# Nanobody substitutions against an HTH arsR-type domain protein

The target is an HTH arsR-type domain-containing protein from Bacteria candidate phyla.

Target sequence: MDIKNVKTLERVFKGVGNHNRIRILLLISEKPAITLDEIVKVMKANYYTIAEHVNRLKSAGLIIKKYQGRFVGHSLSPYGEKMVKILKGFIG

Starting nanobody, numbered sequentially along the chain: QVQLVESGGGLVQAEGSLRLSCLVSGDISNTLGLGWYRQAPGKQREFVARIYSSGTIEYADSVRGRFTISKDNSKKTLYLQMGSLQPEDTAVYYCRLVSADFYWGQGTQVTVSS

The two are predicted to dock like this:
């Protein structure tokens, strides 16, 4: 396996190395273009904590932002879709 | 805590109809919606239909035009009206909140005979 591909896998898997980021990724899979405020509402957690988790998922290449005027939605990237499939395989 | 109880499953002949119910109890103020999912033998659970808090409705392509999701807030009940049923619709059907949690109840069995 090319070392560049292994480093990409490391980044992707570290992105879900937190139970809240796993929950957020799965939530995004259930409502495409979900906003940060909606994620905060469901997670019942501090806004800045959720925002940091969302940023880490984006930096890992697992989600993408879509802009609709002043609103920012979040959707799965192709790697995010693959990761959700893997996670659901473990969870059921 | 929210509890969801599915009912209305059964045996029905192909091209028949069936209505599933999901009784909702507890506080749903932090949910973004409610949905129906199904799991056929040997397959992963799949999305069927969803109604968001906004009133927006989504259907899986395989059921669009045949199934109708609705809710009755006064009875705290989510419905799935299934028409033109085919053997491929045979599955255990589950209702669920749009949530970050992936707990599943017992569901209700729908069996469509040819």
């Amino acid at each position: 396996m090319d070392i560049k591909n292994v480093k990409t896998l490391e980044r992707v898997f570290k992105g879900v190395g937190n139970h809240n980021r796993i929950r957020i990724l799965l939530l995004i899979s259930e409502k495409p273009a979900i906003t940060l405020d909606e994620i905060v509402k469901v997670m019942k957690a501090n806004y800045y904590t959720i925002a940091e988790h969302v940023n880490r998922l984006k930096s890992a290449g697992l989600i993408i932002k879509k802009y609709q005027g002043r609103f920012v939605g979040h959707s799965l990237s192709p790697y995010g879709e693959k990761m959700v499939k893997i996670l659901k395989g473990f969870i059921g | 805590q929210v509890q969801l109880v599915e009912s209305g499953g059964g045996l029905v002949q192909a091209e028949g109809s069936l209505r599933l119910s999901c009784l909702v109890s507890g506080d749903i103020s932090n949910t973004l919606g409610l949905g129906w999912y199904r799991q056929a033998p040997g397959k992963q659970r799949e999305f069927v239909a969803r109604i968001y808090s906004s009133g927006t409705i989504e259907y899986a392509d395989s059921v669009r035009g045949r199934f109708t999701i609705s809710k009755d807030n006064s009875k705290k009940t989510l419905y799935l009206q299934m028409g033109s049923l085919q053997p491929e619709d045979t599955a255990v059907y589950y209702c669920r909140l749009v949530s970050a949690d992936f707990y599943w109840g017992q569901g209700t069995q729908v069996t469509v005979s040819s």

All structures and changes in binding described here are computed, and none has been checked by experiment.

## Step 1: Y52V

The binder's Tyr52, in CDR2, hydrogen-bonds to the backbone of target Glu30 and rests against target Lys31. With Y52V, predicted binding is much weaker. No reliable pose emerges, perhaps because valine is too short for either contact.

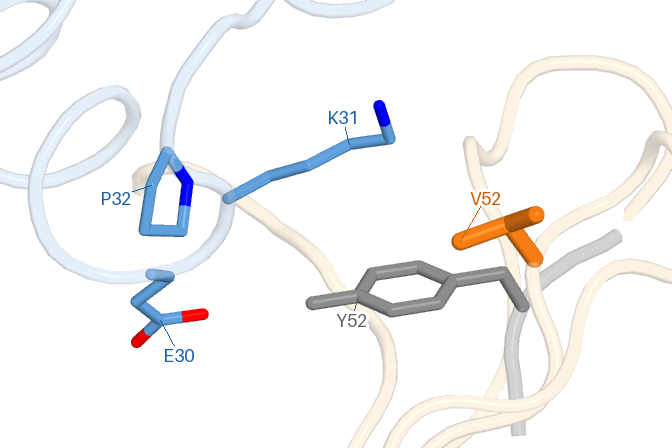
Y52V beside target Glu30, Lys31 and Pro32, with the old side chain gray, the new one orange and target residues blue. Only one of the repeated predictions is pictured each time, with dashes for its possible hydrogen bonds; the text follows the consensus of the predictions, so the two can differ.

## Step 2: Y52F and F102G

Y52F alters the same tyrosine, while F102G replaces a CDR3 ring lying against target Leu26, Glu30 and Lys88. The pair is far inferior by the score. The complex cannot be placed with confidence, and the missing hydroxyl, the missing ring or both could be responsible.

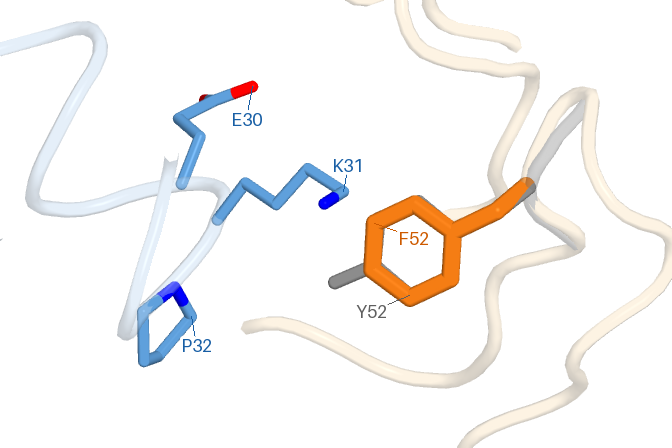
Y52F near target Glu30, Lys31 and Pro32, overlaid on the parent's pose.

## Step 3: S29V and R50I

Ser29 in CDR1 grazes target Lys41, and Arg50 in CDR2 lies against target Glu30 and hydrogen-bonds to its backbone. Together, S29V and R50I weaken predicted binding. The pose is uncertain. Isoleucine cannot supply arginine's side-chain hydrogen bond, though the valine may also contribute.

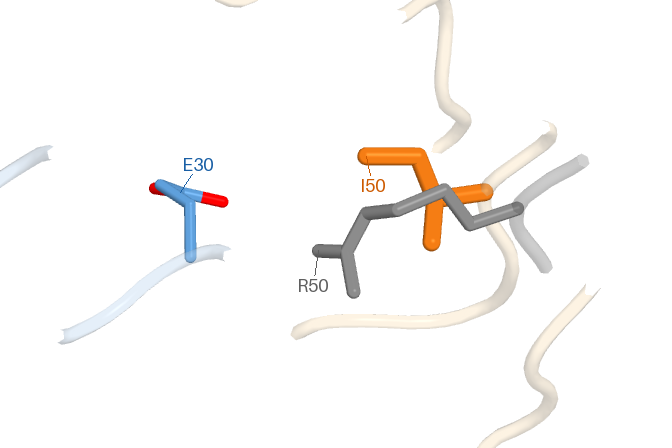
R50I beside target Glu30.

## Step 4: L97N and S99Y

In CDR3, Leu97 brushes target Glu30, and Ser99 lightly touches target Leu27, Glu30 and Val42. Predicted binding is far weaker with L97N and S99Y. No dependable pose results. Tyrosine might crowd the interface, or asparagine might unsettle the loop.

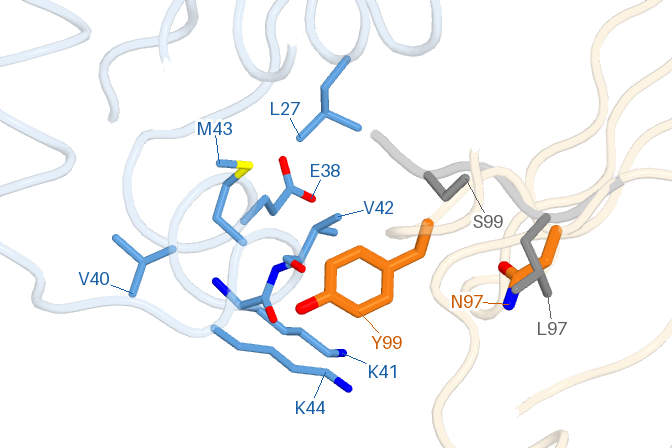
S99Y and L97N overlaid on the parent's pose, near target Leu27, Glu38 and Val40 through Lys44.

## Step 5: Y52R

Y52R puts a flexible cation in place of the ring that contacts target Glu30 and Lys31. By the score, this variant is greatly inferior. It finds no convincing pose, possibly because a positive charge sits poorly next to the target's lysine.

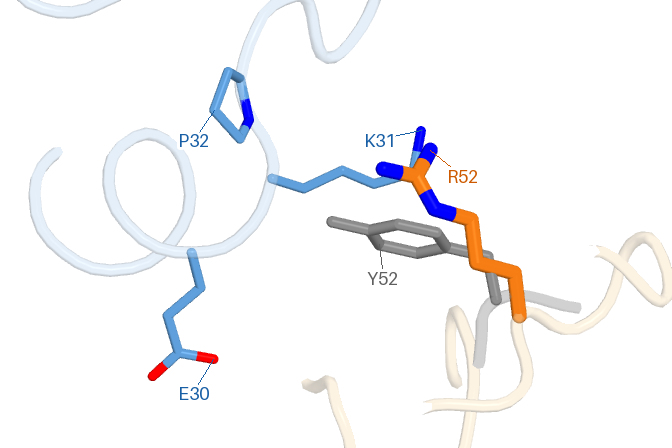
Y52R near target Glu30, Lys31 and Pro32.

## Step 6: Y52P and D101G

Y52P removes Tyr52 from target Glu30 and Lys31, and D101G replaces the CDR3 aspartate that forms a salt bridge with target Arg23. Predicted binding is much weaker. The arrangement is unresolved. Two polar anchors are removed and backbone flexibility changes in two loops, so neither substitution can be singled out.

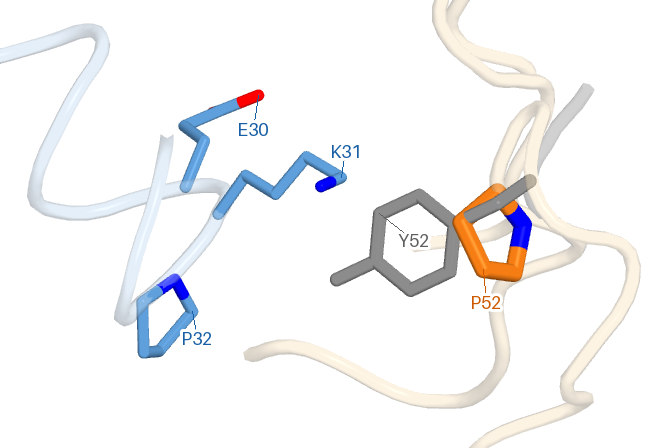
Y52P overlaid on the parent's pose, near target Glu30, Lys31 and Pro32.

## Step 7: R50H

R50H alone changes the arginine that bonds to the backbone of target Glu30. The result is inferior by the score. His50 still lies against the glutamate but makes no hydrogen bond, suggesting that arginine's reach or charge matters here.

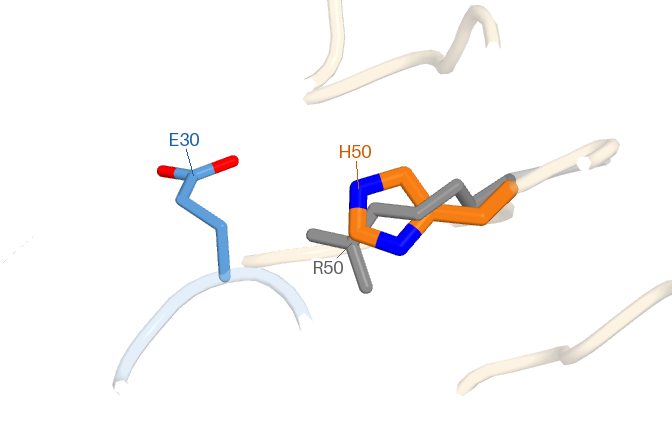
R50H beside target Glu30.

## Step 8: G33F

Gly33 in CDR1 has no stable contact with the target. G33F gives stronger predicted binding, and this variant becomes the parent sequence.

Phe33 packs against target Glu30, plausibly filling space that glycine leaves empty. The binder's Asn30 now meets target Val42, Val98 meets target Glu30, and the Ala100 backbone hydrogen-bonds to target Arg23. Meanwhile, Leu32 loses contact with target Glu38, and both framework Tyr37 and Tyr52 lose their hydrogen bonds to target Glu30. The added contacts appear to outweigh these losses.

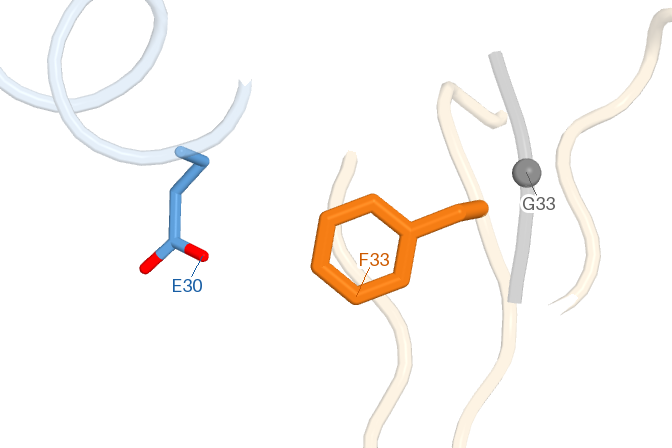
G33F beside target Glu30.

## Step 9: Y52W

In the Phe33 parent, Tyr52 packs only against target Lys31. Predicted binding is weaker with Y52W. The nanobody adopts a different pose, with Trp52 against target Leu26, Glu30 and Lys88. The larger ring may favor a rival arrangement that fits less well overall.

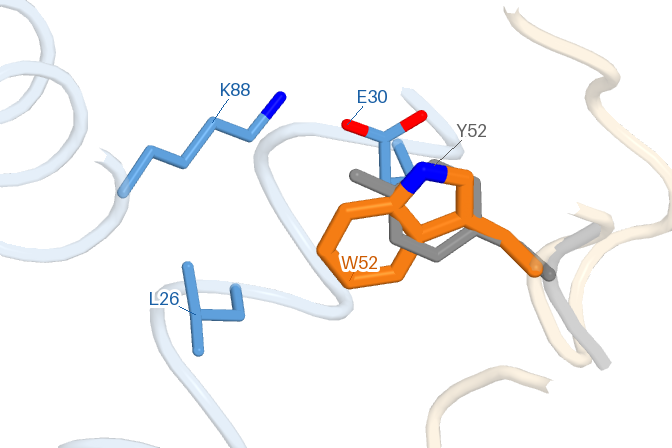
Y52W with target Leu26, Glu30 and Lys88, the parent overlaid on the variant's pose.

## Step 10: Y52L and F102L

Tyr52 rests on target Lys31, while Phe102 now covers target Leu26, Leu27 and Glu30. The combination of Y52L and F102L is inferior by the score. Leu52 makes no lasting contact, and Leu102 keeps only target Leu26. The smaller side chains seem to cover too little surface, though their separate costs are unknown.

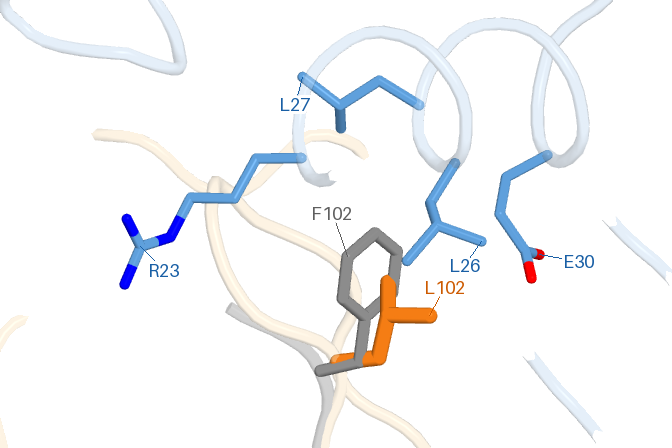
F102L near target Arg23, Leu26, Leu27 and Glu30.

## Step 11: R50M and F102R

Arg50 now only skims target Glu30, whereas Phe102 lies against that residue and target Leu26 and Leu27. R50M with F102R makes predicted binding far weaker. No trustworthy pose is found. A charge on the leucine patch near target Arg23 is a plausible cause, but the methionine's effect is not isolated.

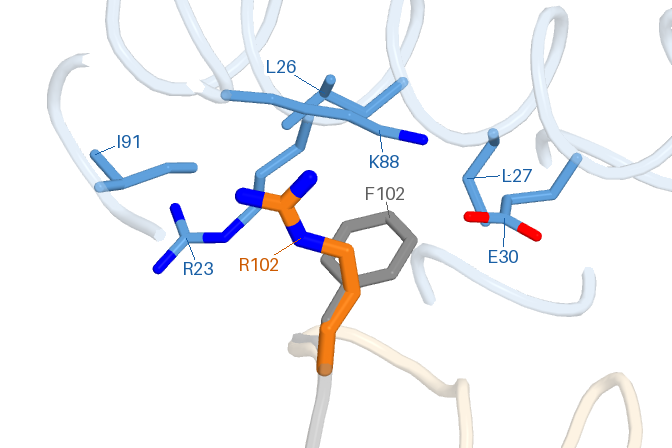
F102R overlaid on the parent's pose, near target Arg23, Leu26, Leu27, Glu30, Lys88 and Ile91.

## Step 12: S99R

Ser99 makes glancing contact with target Leu27 and Val42. S99R proves inferior by the score. Arg99 touches the same residues just as lightly, so the contacts do not explain the loss, although neither offers a partner for its charge.

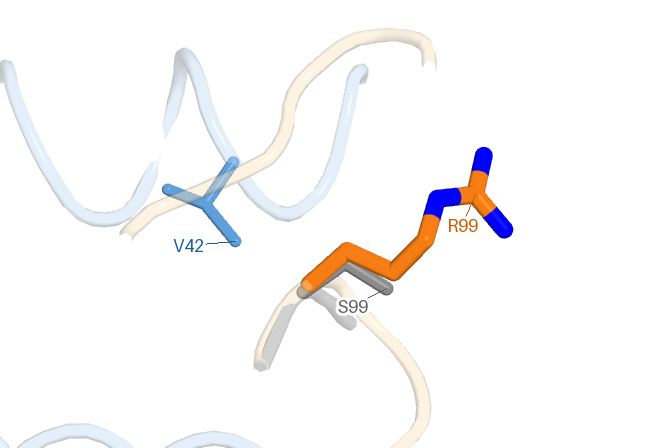
S99R beside target Val42.

## Step 13: N30Y

The binder's Asn30, in CDR1, sits against target Val42 and Lys44. With N30Y, predicted binding becomes much weaker. The model settles on no clear pose, perhaps because the site has too little room for a ring.

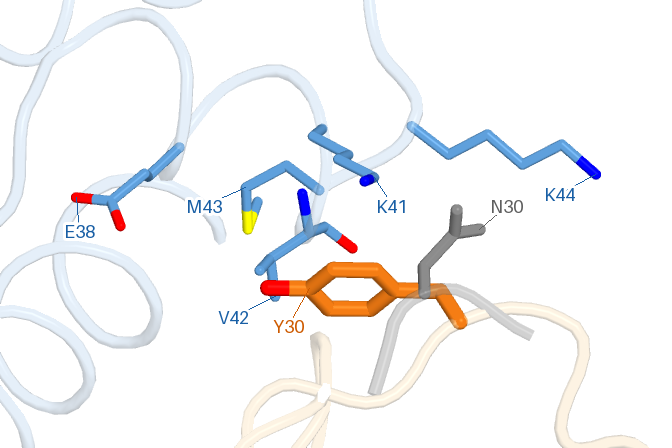
N30Y overlaid on the parent's pose, near target Glu38 and Lys41 through Lys44.

## Step 14: S29H

Ser29 now just reaches target Lys44. S29H leaves predicted binding essentially unchanged, and the parent sequence is kept. His29 has no steady target contact, consistent with a position at the rim of the interface.

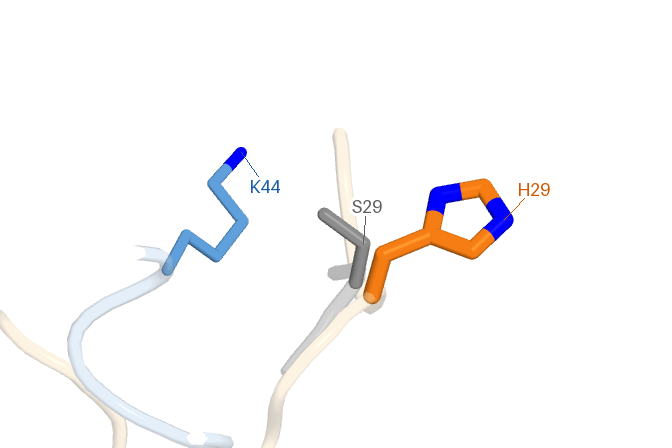
S29H near target Lys44.

## Step 15: A100P

Ala100 in CDR3 packs on target Met43, and its backbone hydrogen-bonds to target Arg23. A100P is far inferior by the score. Pro100 keeps both contacts and adds target Val42, so contacts alone cannot account for the drop. Proline's constrained backbone may strain the loop.

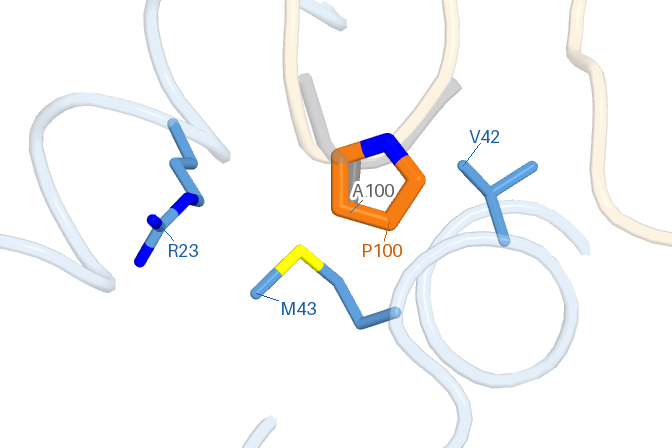
A100P with target Arg23, Val42 and Met43.

## Step 16: V98K and D101E

Val98 lies against target Glu30, and Asp101 pairs with target Arg23. V98K and D101E together give much weaker predicted binding. Although both new charges complement those target residues, no reliable pose appears. Either longer side chain could overshoot its partner.

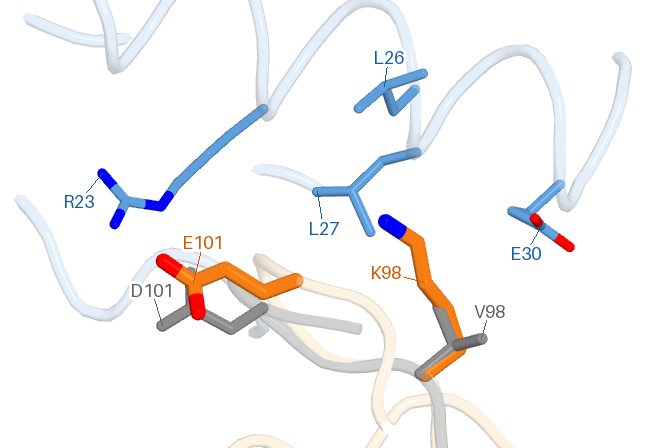
V98K and D101E overlaid on the parent's pose, near target Arg23, Leu26, Leu27 and Glu30.

## Step 17: A100D

A100D puts an acid where alanine contacts target Arg23 and Met43. Predicted binding is weaker. Asp100 forms a salt bridge with target Arg23, but the pose changes and the backbone hydrogen bond and methionine contact disappear. The ion pair apparently does not repay the lost fit.

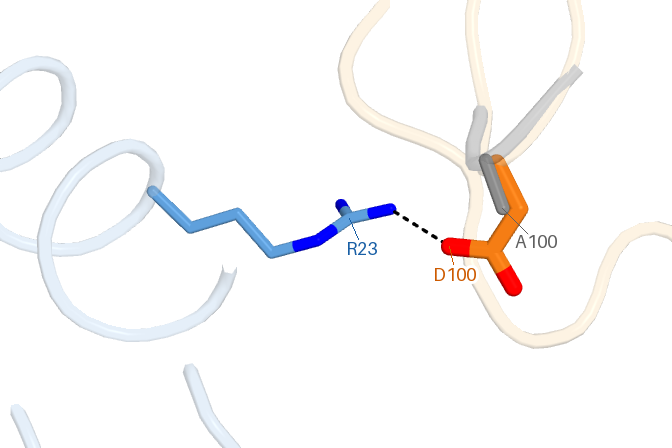
A100D with target Arg23, the parent overlaid on the variant's pose.

## Step 18: S29A and L32T

Ser29 brushes target Lys44, while Leu32 in CDR1 nestles against target Lys31, Ile34 and Val42. By the score, S29A with L32T is greatly inferior. The pose is indeterminate. Since position 29 tolerates histidine, the shorter, more polar Thr32 is the likelier cause, though it is not tested alone.

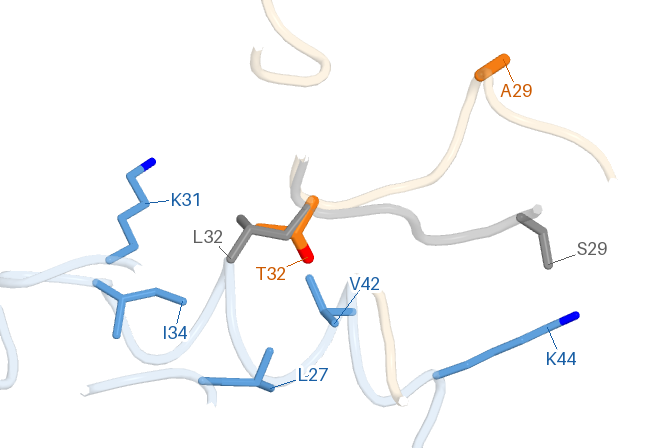
L32T and S29A overlaid on the parent's pose, near target Leu27, Lys31, Ile34, Val42 and Lys44.

## Step 19: Y52W and S54D

Tyr52 rests on target Lys31, and its CDR2 neighbor Ser54 has no persistent target contact. With Y52W and S54D, predicted binding is stronger, and both substitutions are carried forward.

Trp52 lies against target Lys31, while Asp54 makes no steady contact. Because Y52W alone is inferior in the same parent, Asp54 makes the difference when tryptophan is present. Contacts do not show why, but its charge might steer the loop toward the lysine. S54D alone is untested.

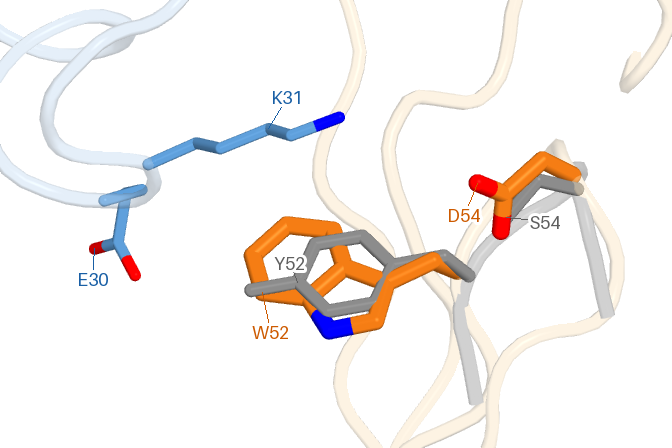
Y52W and S54D near target Glu30 and Lys31.

## The final design

The best design carries G33F, Y52W and S54D. Its predicted binding is much stronger than that of the starting nanobody, and the modelled interface is moderately confident.

Final sequence: QVQLVESGGGLVQAEGSLRLSCLVSGDISNTLFLGWYRQAPGKQREFVARIWSDGTIEYADSVRGRFTISKDNSKKTLYLQMGSLQPEDTAVYYCRLVSADFYWGQGTQVTVSS

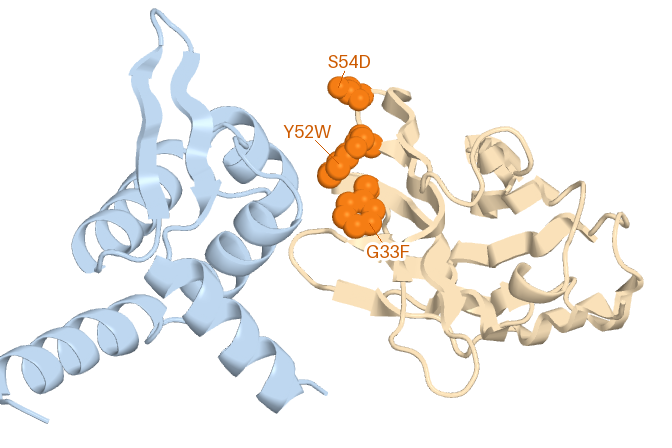
The final complex, with the target pale blue, the binder pale orange and side chains that differ from the start as orange spheres.

## What this target wants from a binder

The predictions favor a binder that combines nonpolar packing with two salt bridges to the helix running through target Arg23 and Glu30. The binder's Arg96 pairs with target Glu30, and Asp101 with target Arg23. Aromatic rings supply packing, with Phe33 on target Glu30 and Phe102 on target Leu26 and Leu27. A small Ala100 fits against target Met43 while its backbone bonds to target Arg23.

Toward the target's loops, the models favor hydrophobic Leu32 against target Lys31, Ile34 and Val42, and compact Asn30 against target Val42 and Lys44. Binder position 52 does best with a large aromatic on target Lys31, though tryptophan helps only when accompanied by Asp54.

The predictions argue against tyrosine at binder position 30, histidine at 50, valine or arginine at 52, arginine at 99, and proline or aspartate at 100. Replacing Leu32, Asp101 or Phe102 also looks unfavorable, although that evidence comes only from paired substitutions. An extra contact or salt bridge is not enough to improve modelled binding, and it appears to help only when the surrounding fit is preserved.